Engineer: The target is the DksA C4-type domain-containing protein from Streptomyces: MSDMPSHLDLLRFLERVQLQQLDQTRRWIAAEEARQAEIAARQPPPPPPDWVITAGRGPALPGTAGARTVHVGGCGMAHGTSRPVTRDQALRAITVEDVPPCQYCRPDSELGVLD

The starting antibody Fv, with heavy (HC) and light (LC) chains each numbered sequentially, is: VH: EVQLVESGGGLVQPGGSLRLSCAASGFISPPWRLNWVRQAPGKGLEWVGEITKKGDTVTTHYAESVKGRFTISRDDSKNSLYLQMNSLKTEDTAVYYCARIIVIRLPYGSDLYRLGPWGQGTTVTVSS VL: DIVMTQTPLSLSVTPGQPASISCKSSQSLVDSDGNTFLNWVLQKPGQSPQRLIYEGSNRFSGVPDRFSGSGSGTDFTLKISRVEAEDVGVYYCMQLFGLPTFGQGTKLEIK

Backbone model:
């Protein structure tokens, strides 16, 4: 009588162990995915850009573009269409293109323009 | 729109006095650094002087050719720059411009200076 | 005072041809942080001066891209790749490193 497991029996045992390990790993992955999803759902929104330029409220007349205004990002007075810009772009807009800075958030002061 | 407009030019005899004005508009705050530049007939541009206001401190500088005779002042309540010219000479005959120099304080570094708007000029004629 | 020397003082150019104006300063116009304080202005006939180039190489708003500034230290150049009739006038270099001073001017004319 053979009491030794066949090579097939050993392979089937090994398969069962590997499937159990895989199942456990899948359960850990699913738990970690659920944990990360919960953390992400509680994350605050990304911060606003540092600087924006708006096409502000223009004249009521048709065919005229609204005056541009430079704002610090997140400024409550940034009405209309806004475009994020770099520090250099904001500074160039104020000092080269003569785009007025917002009187409320004073991006000119934040950019280092001395008045 | 940012604008600088000069006025007060005219005809004056040698030894006389004249006060030029530069009206500034479109600025949120009075500019820190304002300049007078002149151009004699048929000649190039010559810097005359500057006035800088840093907080409450007002500093003036003048070209050697006008030092002691010309005084630059400002009135921030009227957004105006002035050039008081005394003891005028025929050599002072010129078109006088005002101009802003924009001062930008860089992080961790020195100040940067950028040429701002110019006025259209006012003519001073010093002649007998 | 920083002396600014322009060459040539007069330049006559066929339309569509390039032009080049040199400006040399009596001392460096570049600070320890690498900032350049050289400007170019243009005075068209019968007009006040207008801003052209700041910080050696940067164009002001509305300046055509045929204008370019280059150089560093004490030697600076303004180039116009293809001269047009509207480019006629007197070109000045100007420094803001110290108390402002101007070059003598370069009169550009069309042949």
């Amino acid at each position: 009588m053979s009491d030794m497991p066949s090579h097939l029996d050993l392979l089937r045992f090994l398969e069962r162990v590997q499937l159990q390990q895989l199942d456990q790993t899948r359960r850990w992955i699913a738990a970690e995915e659920a944990r990360q999803a919960e953390i992400a759902a509680r994350q605050p929104p990304p911060p606003p850009p540092d600087w924006v330029i708006t096409a502000g409220r223009g004249p009521a007349l048709p065919g005229t573009a609204g005056a541009r205004t430079v704002h610090v990002g997140g400024c409550g007075m940034a009405h209309g269409t806004s475009r994020p810009v770099t520090r250099d772009q904001a500074l160039r807009a104020i000092t080269v293109e003569d785009v007025p800075p917002c009187q409320y958030c004073r991006p000119d002061s934040e950019l280092g323009v001395l008045d | 729109e940012v604008q600088l407009v000069e006025s007060g030019g005219g005809l004056v005899q040698p030894g006389g006095s004249l006060r030029l004005s530069c009206a500034a508009s479109g600025f949120i705050s009075p500019p820190w650094r304002l300049n007078w530049v002149r151009q004699a007939p048929g000649k190039g541009l010559e810097w005359v002087g500057e006035i800088t206001k840093k907080g409450d401190t007002v500093t003036t500088h003048y070209a050697e050719s006008v030092k002691g005779r010309f005084t630059i002042s400002r009135d921030d309540s009227k957004n105006s720059l002035y050039l008081q010219m005394n003891s005028l000479k025929t050599e002072d005959t010129a078109v006088y411009y005002c101009a802003r120099i924009i001062v930008i304080r860089l992080p961790y570094g020195s100040d940067l200076y950028r040429l701002g708007p110019w006025g259209q000029g006012t003519t001073v004629t010093v002649s007998s | 005072d920083i002396v600014m020397t322009q060459t040539p003082l007069s330049l006559s150019v066929t339309p569509g041809q390039p032009a080049s104006i040199s400006c040399k300063s009596s001392q460096s116009l570049v600070d320890s942080d690498g900032n350049t304080f050289l400007n170019w202005v243009l005075q068209k006939p019968g007009q006040s001066p207008q801003r052209l180039i700041y910080e050696g190489s940067n164009r002001f708003s509305g300046v055509p891209d045929r204008f370019s500034g280059s150089g560093s230290g004490t030697d600076f150049t303004l180039k116009i790749s293809r001269v047009e009739a509207e480019d006629v006038g007197v070109y000045y270099c100007m420094q803001l490193f110290g108390l402002p001073t101007f070059g003598q001017g370069t009169k550009l004319e069309i042949k």

Analyst: All structures and outcomes here are computed, not measured.

Engineer: The first step is LC R59→N, in CDR-L2, where the backbone hydrogen-bonds to target R92. What would you anticipate?

Analyst: Essentially no change in predicted binding, so the start remains the working design. Asparagine makes the same bond, which presumably needs no particular side chain.

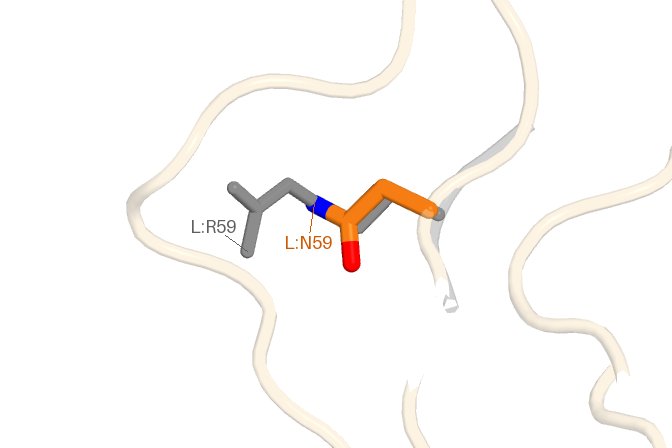
LC R59→N, with the old side chain gray and the new orange; target residues, blue in close-ups, are too distant to appear. In every panel, a dashed line is a polar contact in that particular model; the text goes by what most predictions agree on, which may be fewer bonds.

Engineer: Next, LC R59→Q comes with LC F60→I, whose phenylalanine rests against target V96. Would dropping this pair mean missing a better binder?

Analyst: No, it is predicted to bind about the same, and neither mutation is kept. The backbone bond survives, while isoleucine only grazes target R92 and V96.

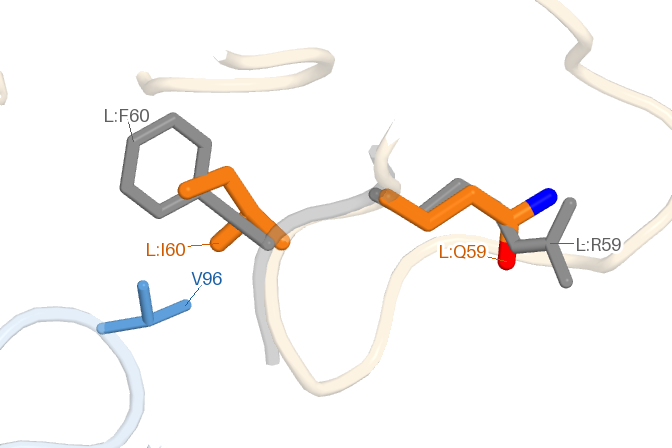
LC R59→Q and F60→I near target V96, with the old binder laid onto the new pose.

Engineer: In CDR-H3, HC R105 pairs backbones with target G112 and lies against target L114. Would HC R105→L be worth keeping?

Analyst: No, predicted binding declines. The variant has no reliable pose, so there are no contacts to explain why.

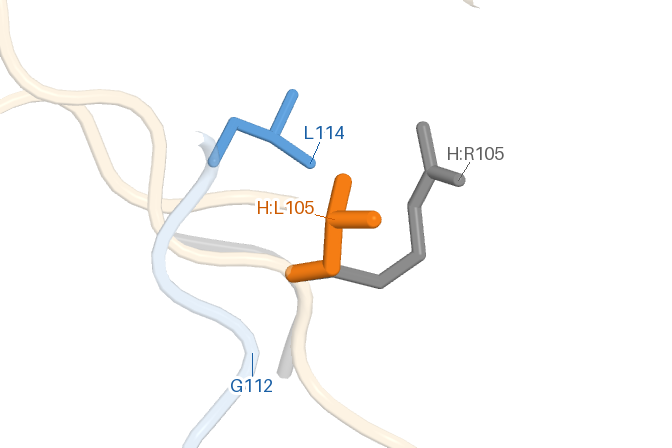
HC R105→L beside target G112 and L114.

Engineer: True or false: with LC F60→Y, changing the ring against target V96, the antibody binds less well than the working design.

Analyst: False; it is predicted to bind better, and the mutation is carried forward. Tyrosine still meets target V96, while HC W32 stops packing against target D115. The hydroxyl may suit a partly exposed site, though no new bond appears.

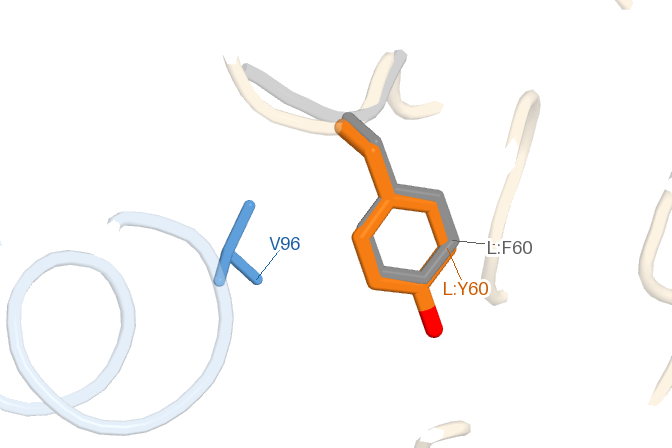
LC F60→Y beside target V96.

Engineer: HC R100, in CDR-H3, forms a salt bridge with target D115. What do you expect from HC R100→Y?

Analyst: A decline in modelled binding, so arginine stays. Tyrosine finds no stable contact, although HC W32 regains its packing with target D115. A neutral ring probably cannot replace a positive charge facing the target's acidic C-terminus.

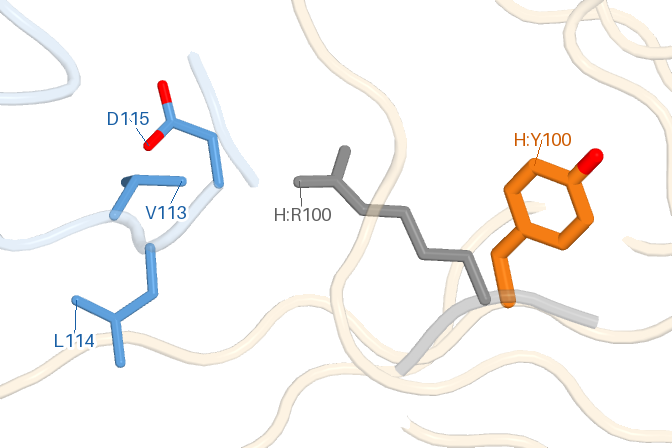
HC R100→Y with target V113, L114 and D115.

Engineer: HC V103, in CDR-H3, contacts target L114 through both packing and a backbone hydrogen bond, and LC Y60 touches target V96. Would skipping HC V103→I with LC Y60→L forfeit an improvement?

Analyst: No, drop the pair; predicted binding declines. Both replacements preserve those contacts, and HC W32 again lies against target D115. Losing the ring or enlarging the valine could impair the fit, but the effects aren't separated.

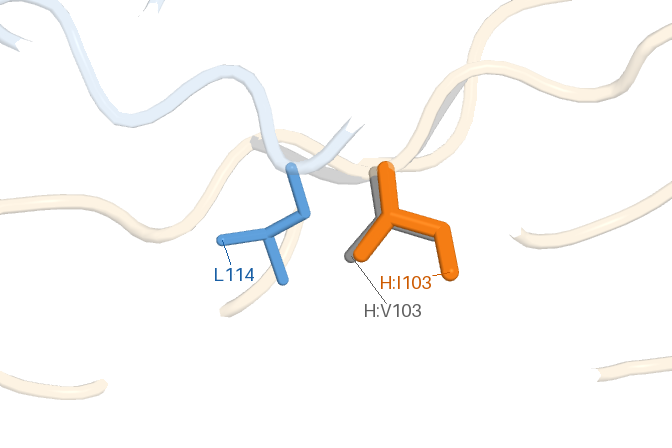
HC V103→I beside target L114.

Engineer: HC D111, in CDR-H3, has no consistent target contact. Is HC D111→I worth adopting?

Analyst: Not especially; computed binding barely changes, and the working design stands. Isoleucine finds no steady partner either, and the return of HC W32 packing against target D115 brings no evident benefit.

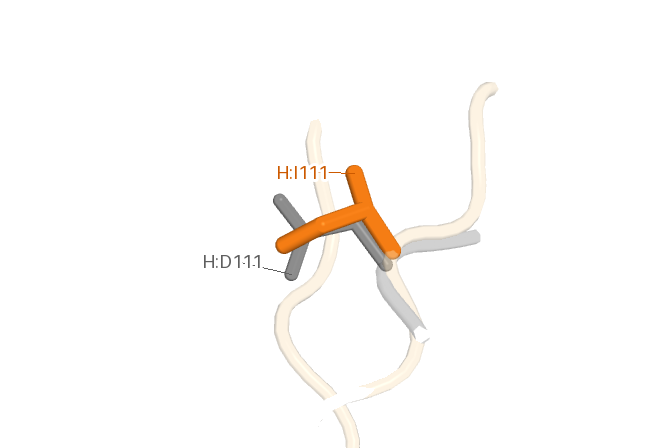
HC D111→I, with no target residue close enough to draw.

Engineer: True or false: HC R105→S, at the contact with target G112 and L114, weakens binding.

Analyst: True, as predicted here, so arginine stays. Serine retains both the backbone bond and the packing, leaving the decline unexplained by contacts. Since leucine also falls short, arginine's length or charge may matter.

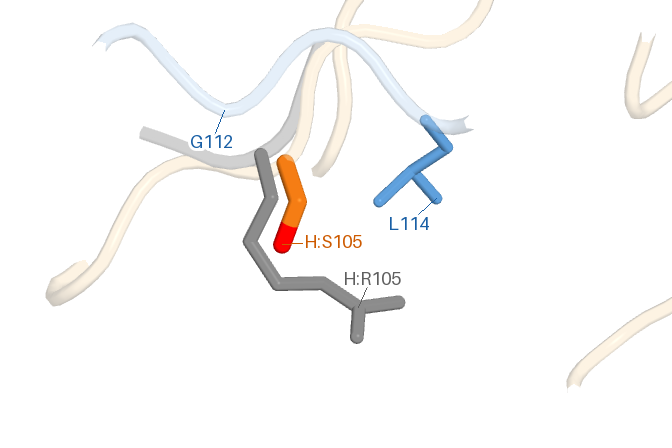
HC R105→S beside target G112 and L114.

Engineer: Now HC P30→S, in CDR-H1, accompanies HC D111→I. The proline just brushes target D115, and the aspartate has no regular partner. What outcome would you anticipate?

Analyst: A predicted improvement, and both join the working design. Serine still brushes target D115, and isoleucine grazes target L114. The larger changes lie elsewhere: HC E1 gains a salt bridge to target R68 and packing with target D98, whose backbone now hydrogen-bonds to that of HC V2. Meanwhile, HC I28 leaves target P101 and Q103, and HC W32 leaves target L114.

Because HC D111→I alone changes little, the serine seems important, by itself or in combination. Removing proline's backbone constraint may let the loop and nearby N-terminus settle differently.

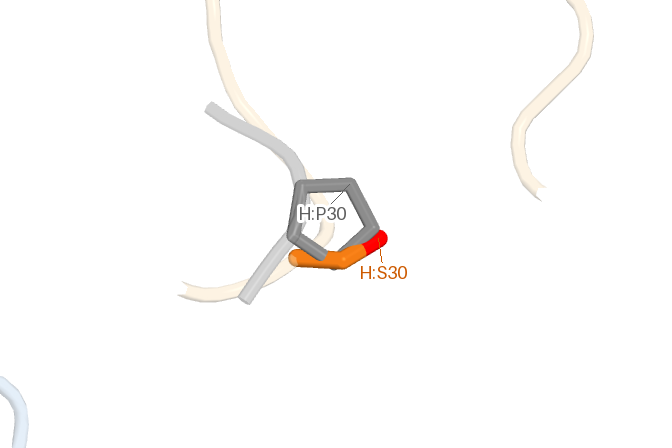
HC P30→S, with the old binder laid onto the new pose and no target residue near enough to draw.

Engineer: In CDR-H3, HC I102 sits against target T95, which HC L115 only skims. If I discard HC I102→M with HC L115→F, do I miss a better binder?

Analyst: No, discard them; predicted binding is far worse. Methionine reaches target T95 and V113, but phenylalanine has no stable contact. HC R100 gains a salt bridge to target D98, while HC E1 and V2 lose their hold on target R68 and D98. The changed side chains may together shift how the antibody sits.

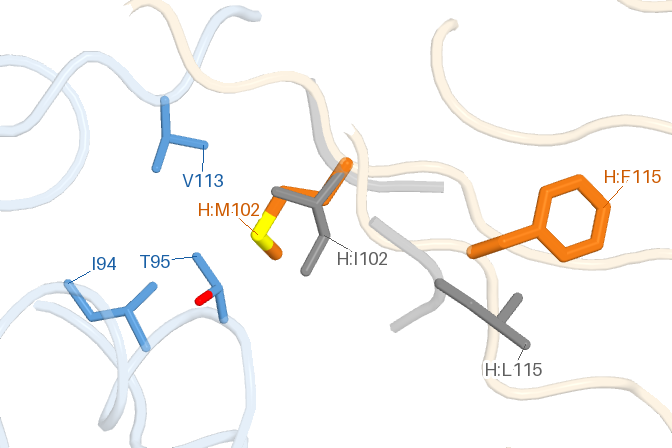
HC I102→M and L115→F with target I94, T95 and V113.

Engineer: HC R114, also in CDR-H3, hydrogen-bonds to target T95 and packs against it. Would HC R114→A be worth keeping alongside HC R105→L, at the contact with target G112 and L114?

Analyst: No, modelled binding falls steeply, and no dependable pose emerges. Removing two arginines may be costly at a site rich in acidic residues, but alanine's own share is uncertain.

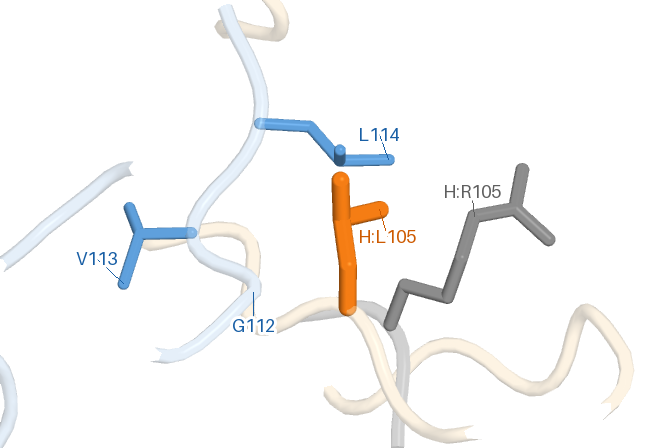
HC R105→L near target G112, V113 and L114, with the variant laid onto the earlier design's pose.

Engineer: HC F27, in CDR-H1, lies against target P101 and Q103. True or false: with HC F27→V, the antibody no longer binds as well.

Analyst: False; it is expected to bind about as well, though the working design keeps phenylalanine. Valine retains only target Q103. HC E1 gains packing with target V99, and HC P31 loses it with target D115. The large ring appears dispensable.

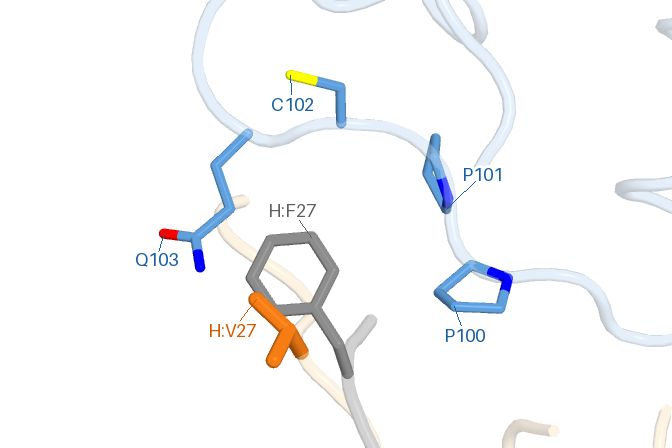
HC F27→V with target P100, P101, C102 and Q103.

Engineer: In the working design, HC S29 of CDR-H1 hydrogen-bonds to target D108. What would HC S29→T do?

Analyst: Predicted binding declines, so serine stays. Threonine has no lasting contact, and HC E1 and V2 disengage from target R68 and D98, although HC W32 regains target L114. The extra methyl may keep the hydroxyl from lining up with the aspartate.

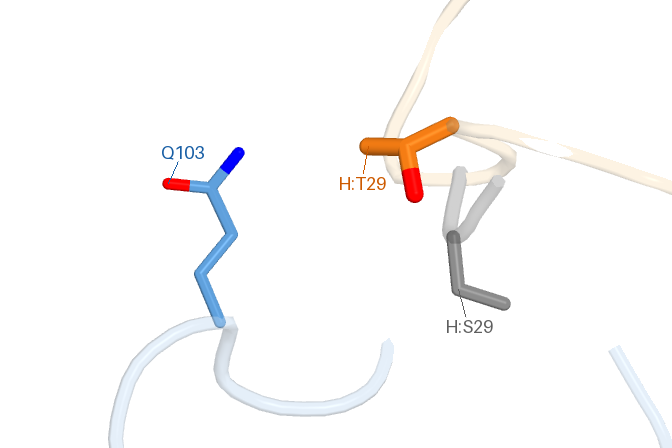
HC S29→T near target Q103, with the old binder laid onto the new pose.

Engineer: HC R114→E replaces the arginine bonded to target T95. Would leaving it out cost me a better binder?

Analyst: No, leave it out; computed binding is far worse. Without a trustworthy pose the reason is tentative, but glutamate cannot donate hydrogen bonds as arginine does, and nearby target E97 and D98 could repel it.

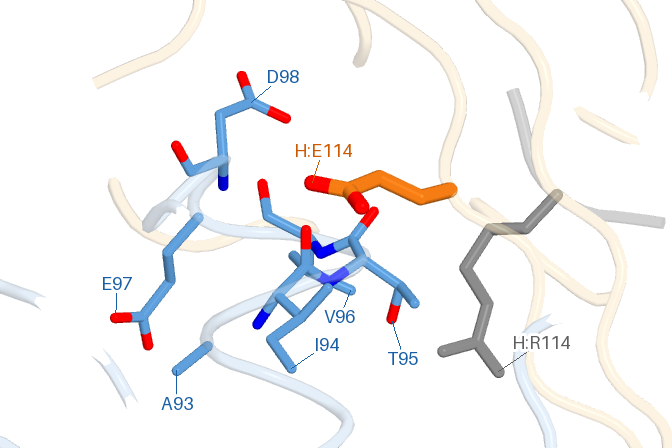
HC R114→E near target T95, E97 and D98, with the variant laid onto the earlier design's pose.

Engineer: Neither HC Y108 nor HC L112, both in CDR-H3, steadily touches the target. Are HC Y108→S and HC L112→I worth adopting together?

Analyst: Yes, predicted binding improves, and both are carried forward. Neither new residue steadily touches the target, so contacts don't explain the gain. An effect on loop shape is possible, but neither mutation can take the credit alone.

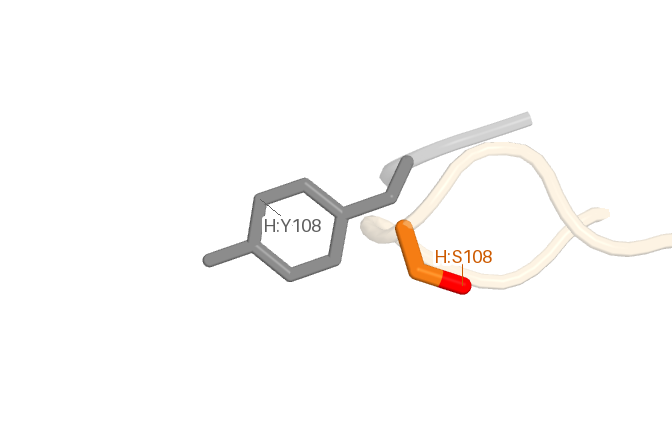
HC Y108→S, with no target residue close enough to draw.

Engineer: HC S29 bonds to target D108, and HC R105 meets target G112 and L114. True or false: HC S29→Q with HC R105→V binds less well than the working design.

Analyst: True, predicted binding is weaker, and neither is kept. Valine preserves arginine's contacts, while glutamine trades the bond to target D108 for packing against target D115. HC I28 picks up target Q103 and R106, and HC W32 target L114, but HC E1 and V2 let go of target R68 and D98. Either mutation could contribute, since other replacements at each position also fare worse.

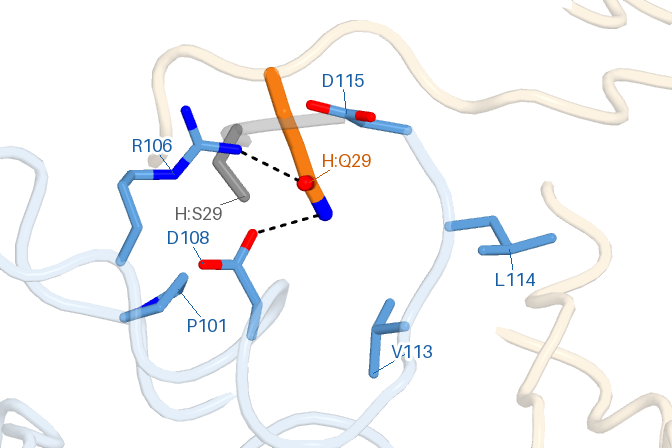
HC S29→Q with nearby target residues including R106, D108 and D115.

Engineer: Which design ranks highest overall?

Analyst: The one carrying LC F60→Y with HC P30→S, Y108→S, D111→I and L112→I. It is predicted to bind far better than the start, with moderate confidence in its interface. Its sequence is: VH: EVQLVESGGGLVQPGGSLRLSCAASGFISSPWRLNWVRQAPGKGLEWVGEITKKGDTVTTHYAESVKGRFTISRDDSKNSLYLQMNSLKTEDTAVYYCARIIVIRLPSGSIIYRLGPWGQGTTVTVSS VL: DIVMTQTPLSLSVTPGQPASISCKSSQSLVDSDGNTFLNWVLQKPGQSPQRLIYEGSNRYSGVPDRFSGSGSGTDFTLKISRVEAEDVGVYYCMQLFGLPTFGQGTKLEIK

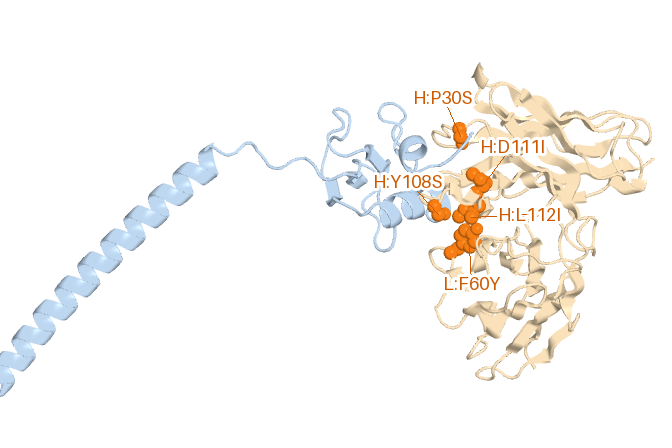
The final complex, with the target pale blue, the binder pale orange and side chains that differ from the start as orange spheres.

Engineer: What does this target want from a binder?

Analyst: The predictions favor a CDR-H3 that pairs backbones with the target's tail, through HC V103 and R105, while hydrophobic HC I102 and I104 cover the helical patch at target L91 and T95. They favor arginine at HC 105 and 114, and also over tyrosine at HC 100, although that residue's salt bridge is absent from the final model. Tyrosine suits LC 60 against target V96, and LC R51 supplies a positive charge opposite target D98.

In CDR-H1, they favor serine at HC 29 for target D108, and probably at HC 30, with HC E1 and V2 reaching target R68 and D98. LC 59 and HC 27 tolerate the replacements tried. The predictions argue against a negative charge at HC 114, a larger residue at HC 29, and methionine at HC 102 combined with phenylalanine at HC 115.